The target is an esterase from Acidianus, or possibly one domain of it, with the sequence: MEINQVENILKDNEYLFSFLDIKILKIENGYCEIMIPFKKEFTRLGNILHGGIIMTLLDYAGAMAVLSINKRRNQVTQELKINFLEPMKDGPFYSKGEVIKSNDDVAIVSIEFYDSKGKLGAKALGTWYMK

The starting nanobody, numbered sequentially along its chain, is: QVQLQESGGGLVQPGGSLRLSCAASGRIANDYRVSWFRQAPGKEREFVATAYFPRGIIFYADSVQGRFTVSRDNAKNTVYLQMNSLKPEDTAVYYCAIGLLRPPGSSKLYWGQGTQVTVSS

Here is the predicted structure of the unmutated complex.
Amino acid sequence: MEINQVENILKDNEYLFSFLDIKILKIENGYCEIMIPFKKEFTRLGNILHGGIIMTLLDYAGAMAVLSINKRRNQVTQELKINFLEPMKDGPFYSKGEVIKSNDDVAIVSIEFYDSKGKLGAKALGTWYMK
Amino acid sequence: QVQLQESGGGLVQPGGSLRLSCAASGRIANDYRVSWFRQAPGKEREFVATAYFPRGIIFYADSVQGRFTVSRDNAKNTVYLQMNSLKPEDTAVYYCAIGLLRPPGSSKLYWGQGTQVTVSS
Repeated sequence: MEINQVENILKDNEYLFSFLDIKILKIENGYCEIMIPFKKEFTRLGNILHGGIIMTLLDYAGAMAVLSINKRRNQVTQELKINFLEPMKDGPFYSKGEVIKSNDDVAIVSIEFYDSKGKLGAKALGTWYMK
Repeated sequence: QVQLQESGGGLVQPGGSLRLSCAASGRIANDYRVSWFRQAPGKEREFVATAYFPRGIIFYADSVQGRFTVSRDNAKNTVYLQMNSLKPEDTAVYYCAIGLLRPPGSSKLYWGQGTQVTVSS
């Protein structure tokens, strides 16, 4: 799987990907790592990273981890449960997604979100359907 | 276990240049993240730059964009921070940190001890 091909598809089809300025660091074998900068427009009241941005990055990281092993034509997020653990203030931020179990139709993904100093800000468990 | 040693700090006049080195002992996985941070007296440690290898993706803090450049020498397990057009506000202890990726990488950062940069007339 070529990162540049994935990046080009997302840039061409998803304004959200470009708005977040997502960089794909690694995508292979059920694993994905992505990174975003800190920007003022990503903050909530109190000048910390908005939880919605964190949720979006967790979904992207999980989706790309699944994409790296998906043999079907399509995939969809079915469920994403997120625990927010620490406020996130120190960009850039990164998210790691790892498929922990899969068959031909379903993938279960563990996903983490970190600040630039390695502080764990969120942990998620998600389910993707592949169809 | 990775250990880091920063070097290359010193006293320099405004407008001058310095090149910091971050040398890693031991083997580093092929995929890794190197970050530079700095801490001025009485202030919190702040982000300066980060680079992900091997892809060569690099982010810079707005305050150093265009003046600082990250590079590496794989043969020596060393990452560099070239600092040009230095200003008094760049005065700080500079730290490097390495994050290793899966497996055996984790989100843990390995920090160096720091090197002092002083920009003063």

All structures and binding effects described here come from calculation rather than experiment.

The first variant combines Tyr52Arg and Phe59Leu in CDR2 with Leu101Gln and Arg102Tyr in CDR3, and its predicted binding is far weaker. In the starting design, Tyr52 lies against the target's Leu25 and hydrogen-bonds to its backbone, while Phe59 covers target residues Lys23, Met35, Ile36, Pro37 and Pro92. Arg102 pairs with the target's Glu98, and Leu101 only grazes the surface. The variant has no reliable pose. Losing two aromatic rings from largely nonpolar sites could be costly, but the four mutations cannot be separated.

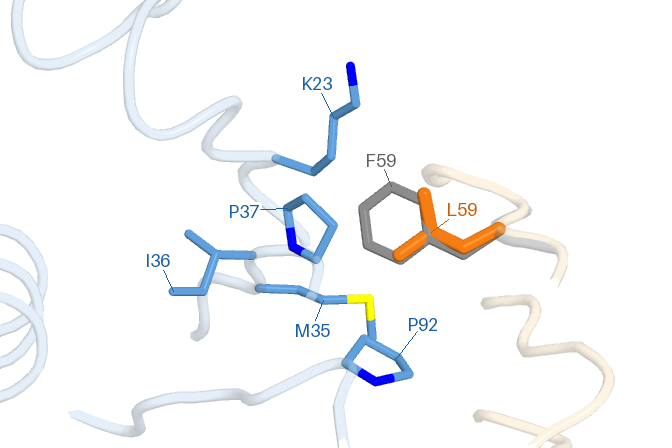
Phe59Leu near target Lys23, Met35, Ile36, Pro37 and Pro92, with the variant laid onto the earlier pose, the old side chain gray, the new one orange and the target blue. These views use one predicted model apiece and draw its polar contacts as dashes; some don't hold up in repeat predictions, and the text doesn't count them.

Arg55Ile in CDR2 with Leu109Lys in CDR3 also ranks far lower. Arg55 normally reaches a target helix, touching Ile3, hydrogen-bonding to Asn4 and forming a salt bridge with Glu7, and it also binds the backbone of Ile24 in a strand. Isoleucine's side chain can make none of those polar bonds. Lysine at 109 would put a positive charge where leucine rests on the target's Lys117. Either could hurt, though the complex is too uncertain to tell.

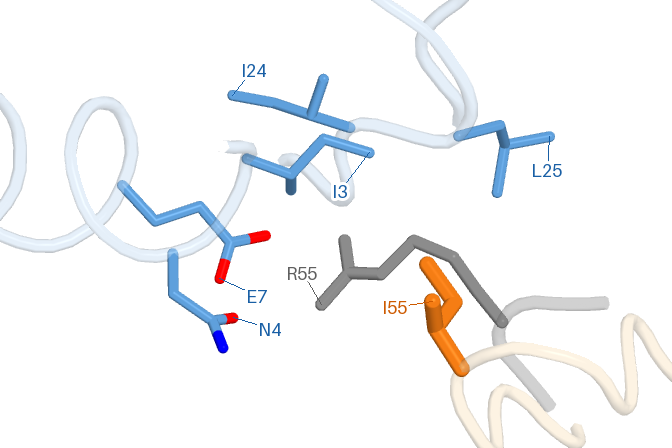
Arg55Ile beside target Ile3, Asn4, Glu7, Ile24 and Leu25.

Pro103Arg and Ser107Asn, both in CDR3, leave predicted binding about the same. Arginine reaches the target's Tyr31 and Glu98, where proline had no consistent contact. Asparagine keeps serine's contact with target Tyr114 and adds a hydrogen bond to Lys96. The new contacts bring no net benefit, and the starting sequence remains the working design.

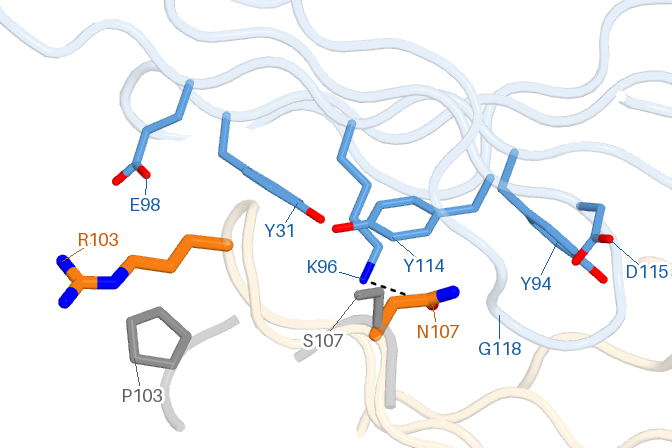
Ser107Asn and Pro103Arg with target Tyr31, Lys96, Glu98, Tyr114 and nearby residues.

The calculation disfavors Asp31Ala in CDR1 paired with Ile57Leu in CDR2. Alanine cannot make the aspartate's salt bridge to target Lys26, and leucine moves the branch point of a side chain that rests on target Lys23. With no dependable pose for the variant, it is unclear which change matters.

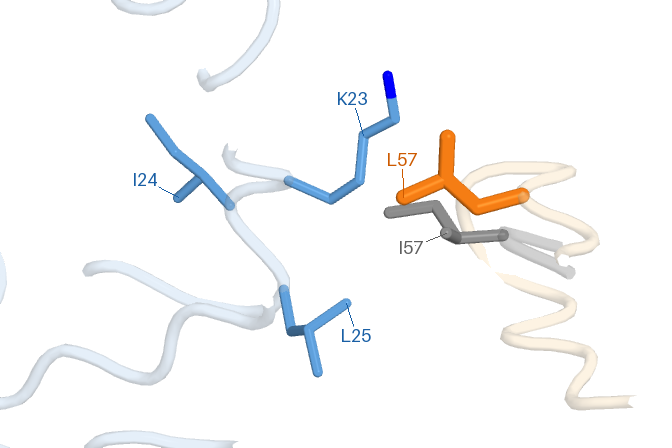
Ile57Leu beside target Lys23, Ile24 and Leu25.

On its own, Pro103Arg makes no appreciable difference to the ranking. Neither proline nor arginine holds a steady contact with the target here, so adding a positive charge to this loop is apparently not enough.

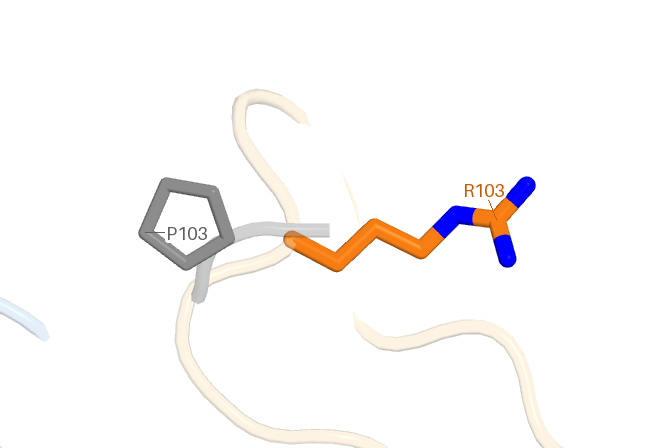
Pro103Arg, with the old binder laid onto the new pose and no target residue close enough to draw.

With Arg102Gly, Pro103Arg and Ser107Asn together, predicted binding is stronger. Position 102 gives up its contact with target Tyr31 and its salt bridge to Glu98, and instead hydrogen-bonds through its backbone to target Glu33. Arg103 makes a backbone hydrogen bond to target Lys96, and Asn107 settles against Lys96, Tyr114 and Gly118. Elsewhere, the binder's Arg33 gains a hydrogen bond to Tyr94 and Arg55 loses its bond to Asn4.

Because the other two mutations were neutral as a pair, Arg102Gly makes the difference in this background. Glycine probably lets the loop bring its main chain up to the target's strands. All three mutations enter the working design.

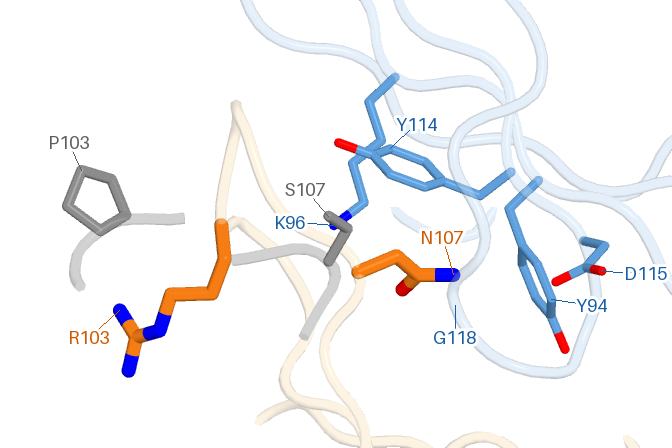
Ser107Asn and Pro103Arg with target Tyr94, Lys96, Tyr114, Asp115 and Gly118.

Ser106Asp, in CDR3, ranks level with the working design. Serine's backbone hydrogen bonds to target Lys96 and Tyr114 disappear, and aspartate finds no lasting partner. Meanwhile Asn107 picks up target Tyr94 and Arg55 regains Asn4, which may offset the loss. The mutation is not kept.

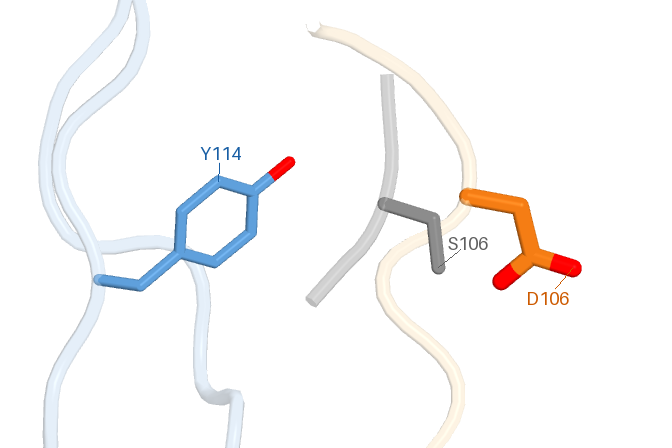
Ser106Asp near target Tyr114.

The next variant carries Ile57Leu, Leu100Asp, Ser106Arg and Leu109Val, and it ranks lower. Leu57 still meets target Lys23, and position 100 remains marginal to Lys96. Arg106 retains the backbone bond to Lys96 but loses the one to Tyr114, while the shorter Val109 only brushes Lys117 and Gly118. Arg103 trades Lys96 for the target's Tyr31 and Glu98, and Arg55 leaves Ile3. Looser packing at 109 is a plausible cost, though Ile57Leu has now appeared in two disfavored variants.

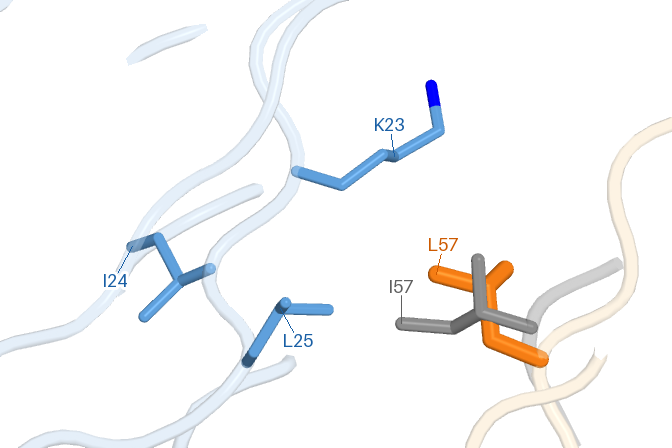
Ile57Leu with target Lys23, Ile24 and Leu25.

Predicted binding becomes much weaker with Gly102Lys, Asn107Ile and Leu109Ser. These put a long side chain where glycine approaches target Glu33, remove the amide lying among Lys96, Tyr114 and Gly118, and shrink the side chain against Lys117. Three CDR3 contact points change at once, and no trustworthy pose emerges to show which matters most.

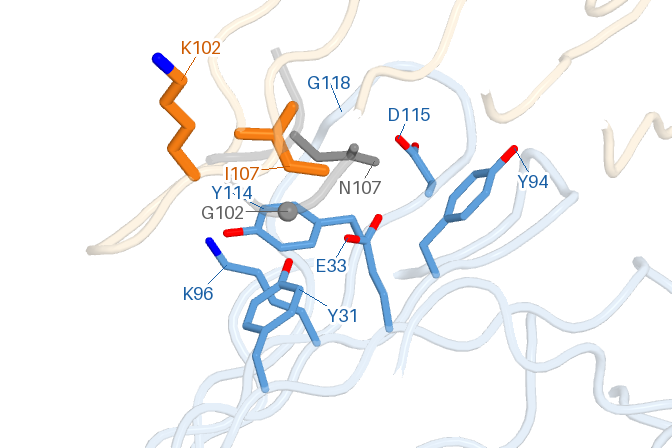
Asn107Ile and Gly102Lys with target Glu33, Lys96, Tyr114, Gly118 and their neighbors.

Ile57Phe together with Pro104Gly in CDR3 is favored by the calculation. The phenylalanine spans target Lys23 and Leu25, where isoleucine reached only Lys23. Glycine gives up proline's contacts with target Tyr31 and Glu98, but the neighboring Arg103 now forms a salt bridge with Glu98 and a hydrogen bond to the backbone of Asn29. Arg55 recovers Asn4, while the backbone bonds from Arg103 to Lys96 and from Gly105 to Glu112 are lost. The gain could come from the larger ring, a freer loop or both, and both mutations are carried forward.

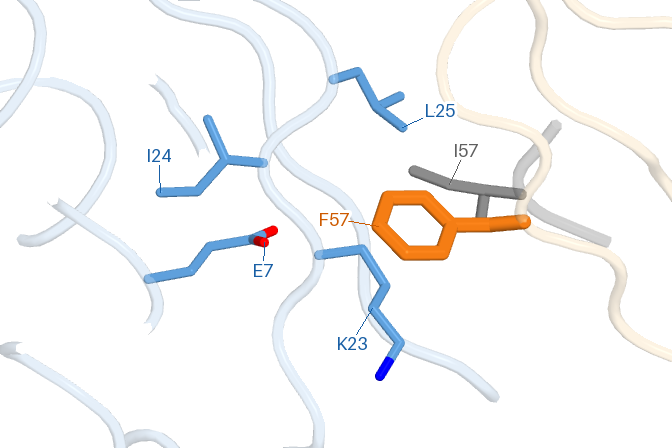
Ile57Phe beside target Glu7, Lys23, Ile24 and Leu25.

Leu109Tyr weakens predicted binding. Tyrosine still rests on target Lys117 and even adds a hydrogen bond to the backbone of Ser116, so the contacts alone do not explain the result.

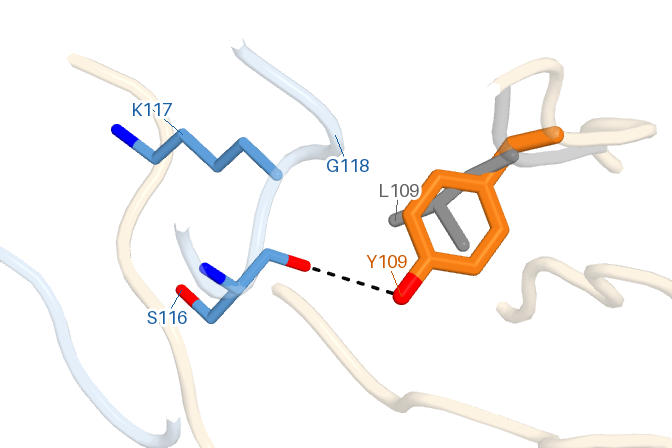
Leu109Tyr against target Ser116, Lys117 and Gly118.

Leu109Thr ranks lower too. Threonine hydrogen-bonds to the backbone of target Lys117 but loses leucine's packing against that residue. A larger and a smaller side chain have now each gained a hydrogen bond and fared worse, suggesting that leucine's shape and nonpolar surface suit the site, probably by matching the hydrocarbon stem of the lysine. Leu109 stays.

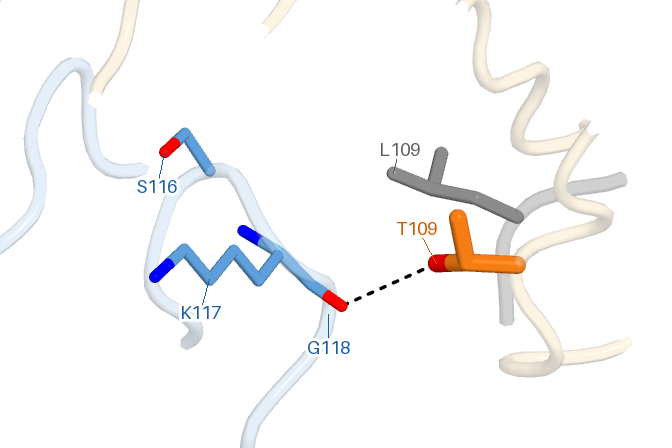
Leu109Thr against target Ser116, Lys117 and Gly118.

A variant with Phe57Asp, Leu100Gln, Gly102Lys and Leu109Asp is strongly disfavored. Asp57 abandons target Lys23 and Leu25 and sits near Glu7, a like charge. Lys102 loses the backbone bond to target Glu33 and only skims Lys26 and Tyr31. Asp109 comes off Lys117 despite their opposite charges, and Gln100, like the leucine before it, has no steady partner. Repulsion and lost packing probably both contribute, and a new backbone bond from Leu101 to target Lys26 does not rescue the variant.

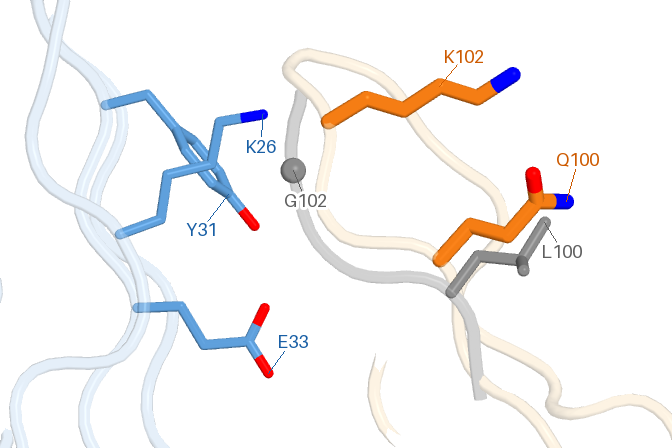
Gly102Lys and Leu100Gln with target Lys26, Tyr31 and Glu33.

Combining Asp31Leu with the CDR2 mutations Thr50Ile and Phe59Met leaves the ranking essentially unchanged. The salt bridge to target Lys26 goes, and Ile50 makes only glancing contact with Met35, Pro92 and Tyr94. Met59 keeps target Met35 and Pro37, exchanging Lys23 for Pro92, while several neighboring contacts shift. The Lys26 salt bridge therefore seems dispensable in this setting, and a flexible hydrophobic side chain can apparently stand in at 59. None of the three is retained.

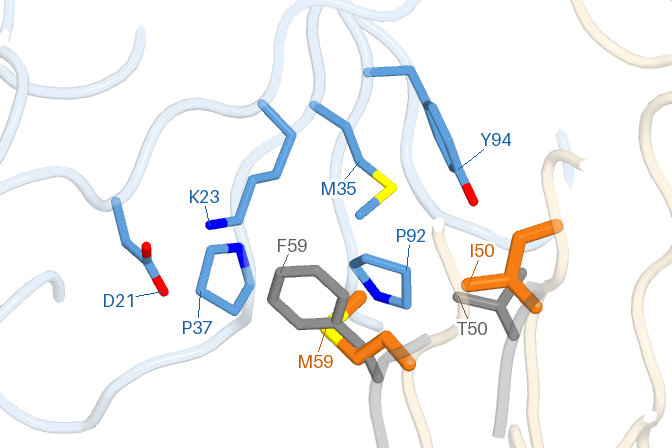
Phe59Met and Thr50Ile with target Asp21, Lys23, Met35, Pro37, Pro92 and Tyr94.

With Leu101Ile alone, predicted binding is stronger. In the working design, Leu101 lies on target Leu25 and Glu33. Isoleucine holds both and adds Lys26, and the adjacent Gly102 gains a backbone hydrogen bond to target Tyr31. Branching closer to the main chain may fit this strand surface better and steady the loop. Ile101 joins the working design.

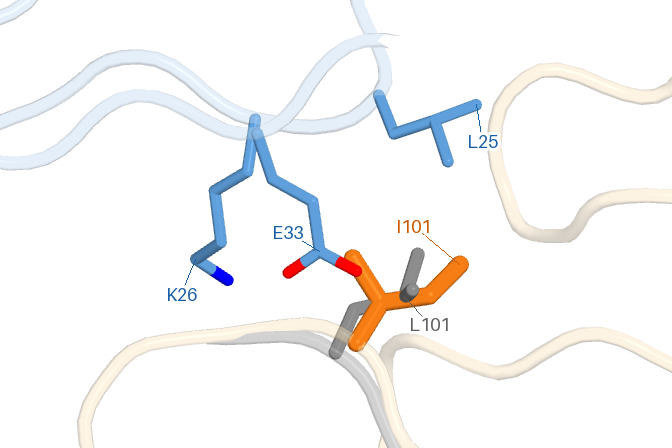
Leu101Ile against target Leu25, Lys26 and Glu33.

The combination of Arg33Leu in CDR1, Phe57Ile in CDR2, and Gly99Arg and Ser106Pro in CDR3 ranks higher. Leu33 loses arginine's hydrogen bond to target Tyr94 but packs against both that ring and Met35. Where glycine had no stable contact, Arg99 lies along Tyr94 and hydrogen-bonds to the backbone of target Asp115. Ile57 returns to touching only Lys23, and Pro106 stays clear of the target. The binder's Tyr52 shifts from Met35 and Tyr94 to the backbone of Leu25, Phe59 picks up Pro92, and Asn107 hydrogen-bonds to Lys96. Repacking around Tyr94 is an attractive explanation, but no mutation is tested separately here, and all four are kept.

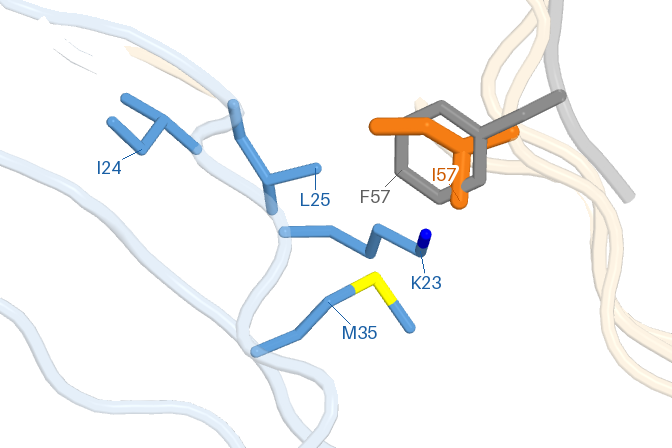
Phe57Ile with target Lys23, Ile24, Leu25 and Met35.

This variant is the best of the run, ranking far above the start with a confidently predicted interface. It carries Arg33Leu, Gly99Arg, Leu101Ile, Arg102Gly, Pro103Arg, Pro104Gly, Ser106Pro and Ser107Asn, giving the sequence: QVQLQESGGGLVQPGGSLRLSCAASGRIANDYLVSWFRQAPGKEREFVATAYFPRGIIFYADSVQGRFTVSRDNAKNTVYLQMNSLKPEDTAVYYCAIRLIGRGGPNKLYWGQGTQVTVSS

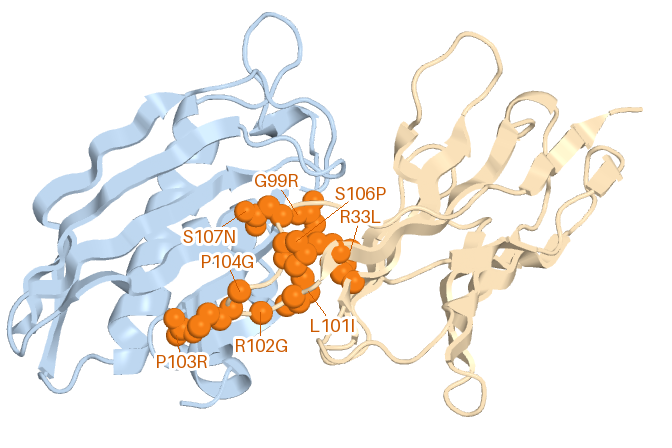
The final complex, with the target pale blue, the binder pale orange and side chains that differ from the start as orange spheres.

Against this target, the predictions favor nonpolar cover over the strands and adjoining loops. Leu33, Tyr52, Phe59 and Ile101 share the surface formed by the target's Leu25, Met35, Pro37, Pro92 and Tyr94, with isoleucine or phenylalanine at 57 against Lys23. Framework Phe47 also meets Pro92, while the binder's Phe37, Arg45 and Leu109 hold the target loop around Lys117. Isoleucine is preferred to leucine at 101, and leucine to tyrosine or threonine at 109.

Around that core, the favored design places arginines where they have specific partners: Arg55 at the target's Asn4 and Glu7, Arg99 at Tyr94 and the Asp115 backbone, and Arg103 at Glu98. Asn107 supplies hydrogen bonds to Lys96, Glu112 and Tyr114, although its own contribution is unproven. Glycine is favored at 102, where the backbone approaches target Glu33, while positions 31 and 106 look more tolerant.

The calculations argue against trading the packing at 109 for a hydrogen bond. More tentatively, since these changes came only in combinations, they argue against leucine or a negative charge at 57, lysine at 102, and giving up Tyr52 or Arg55.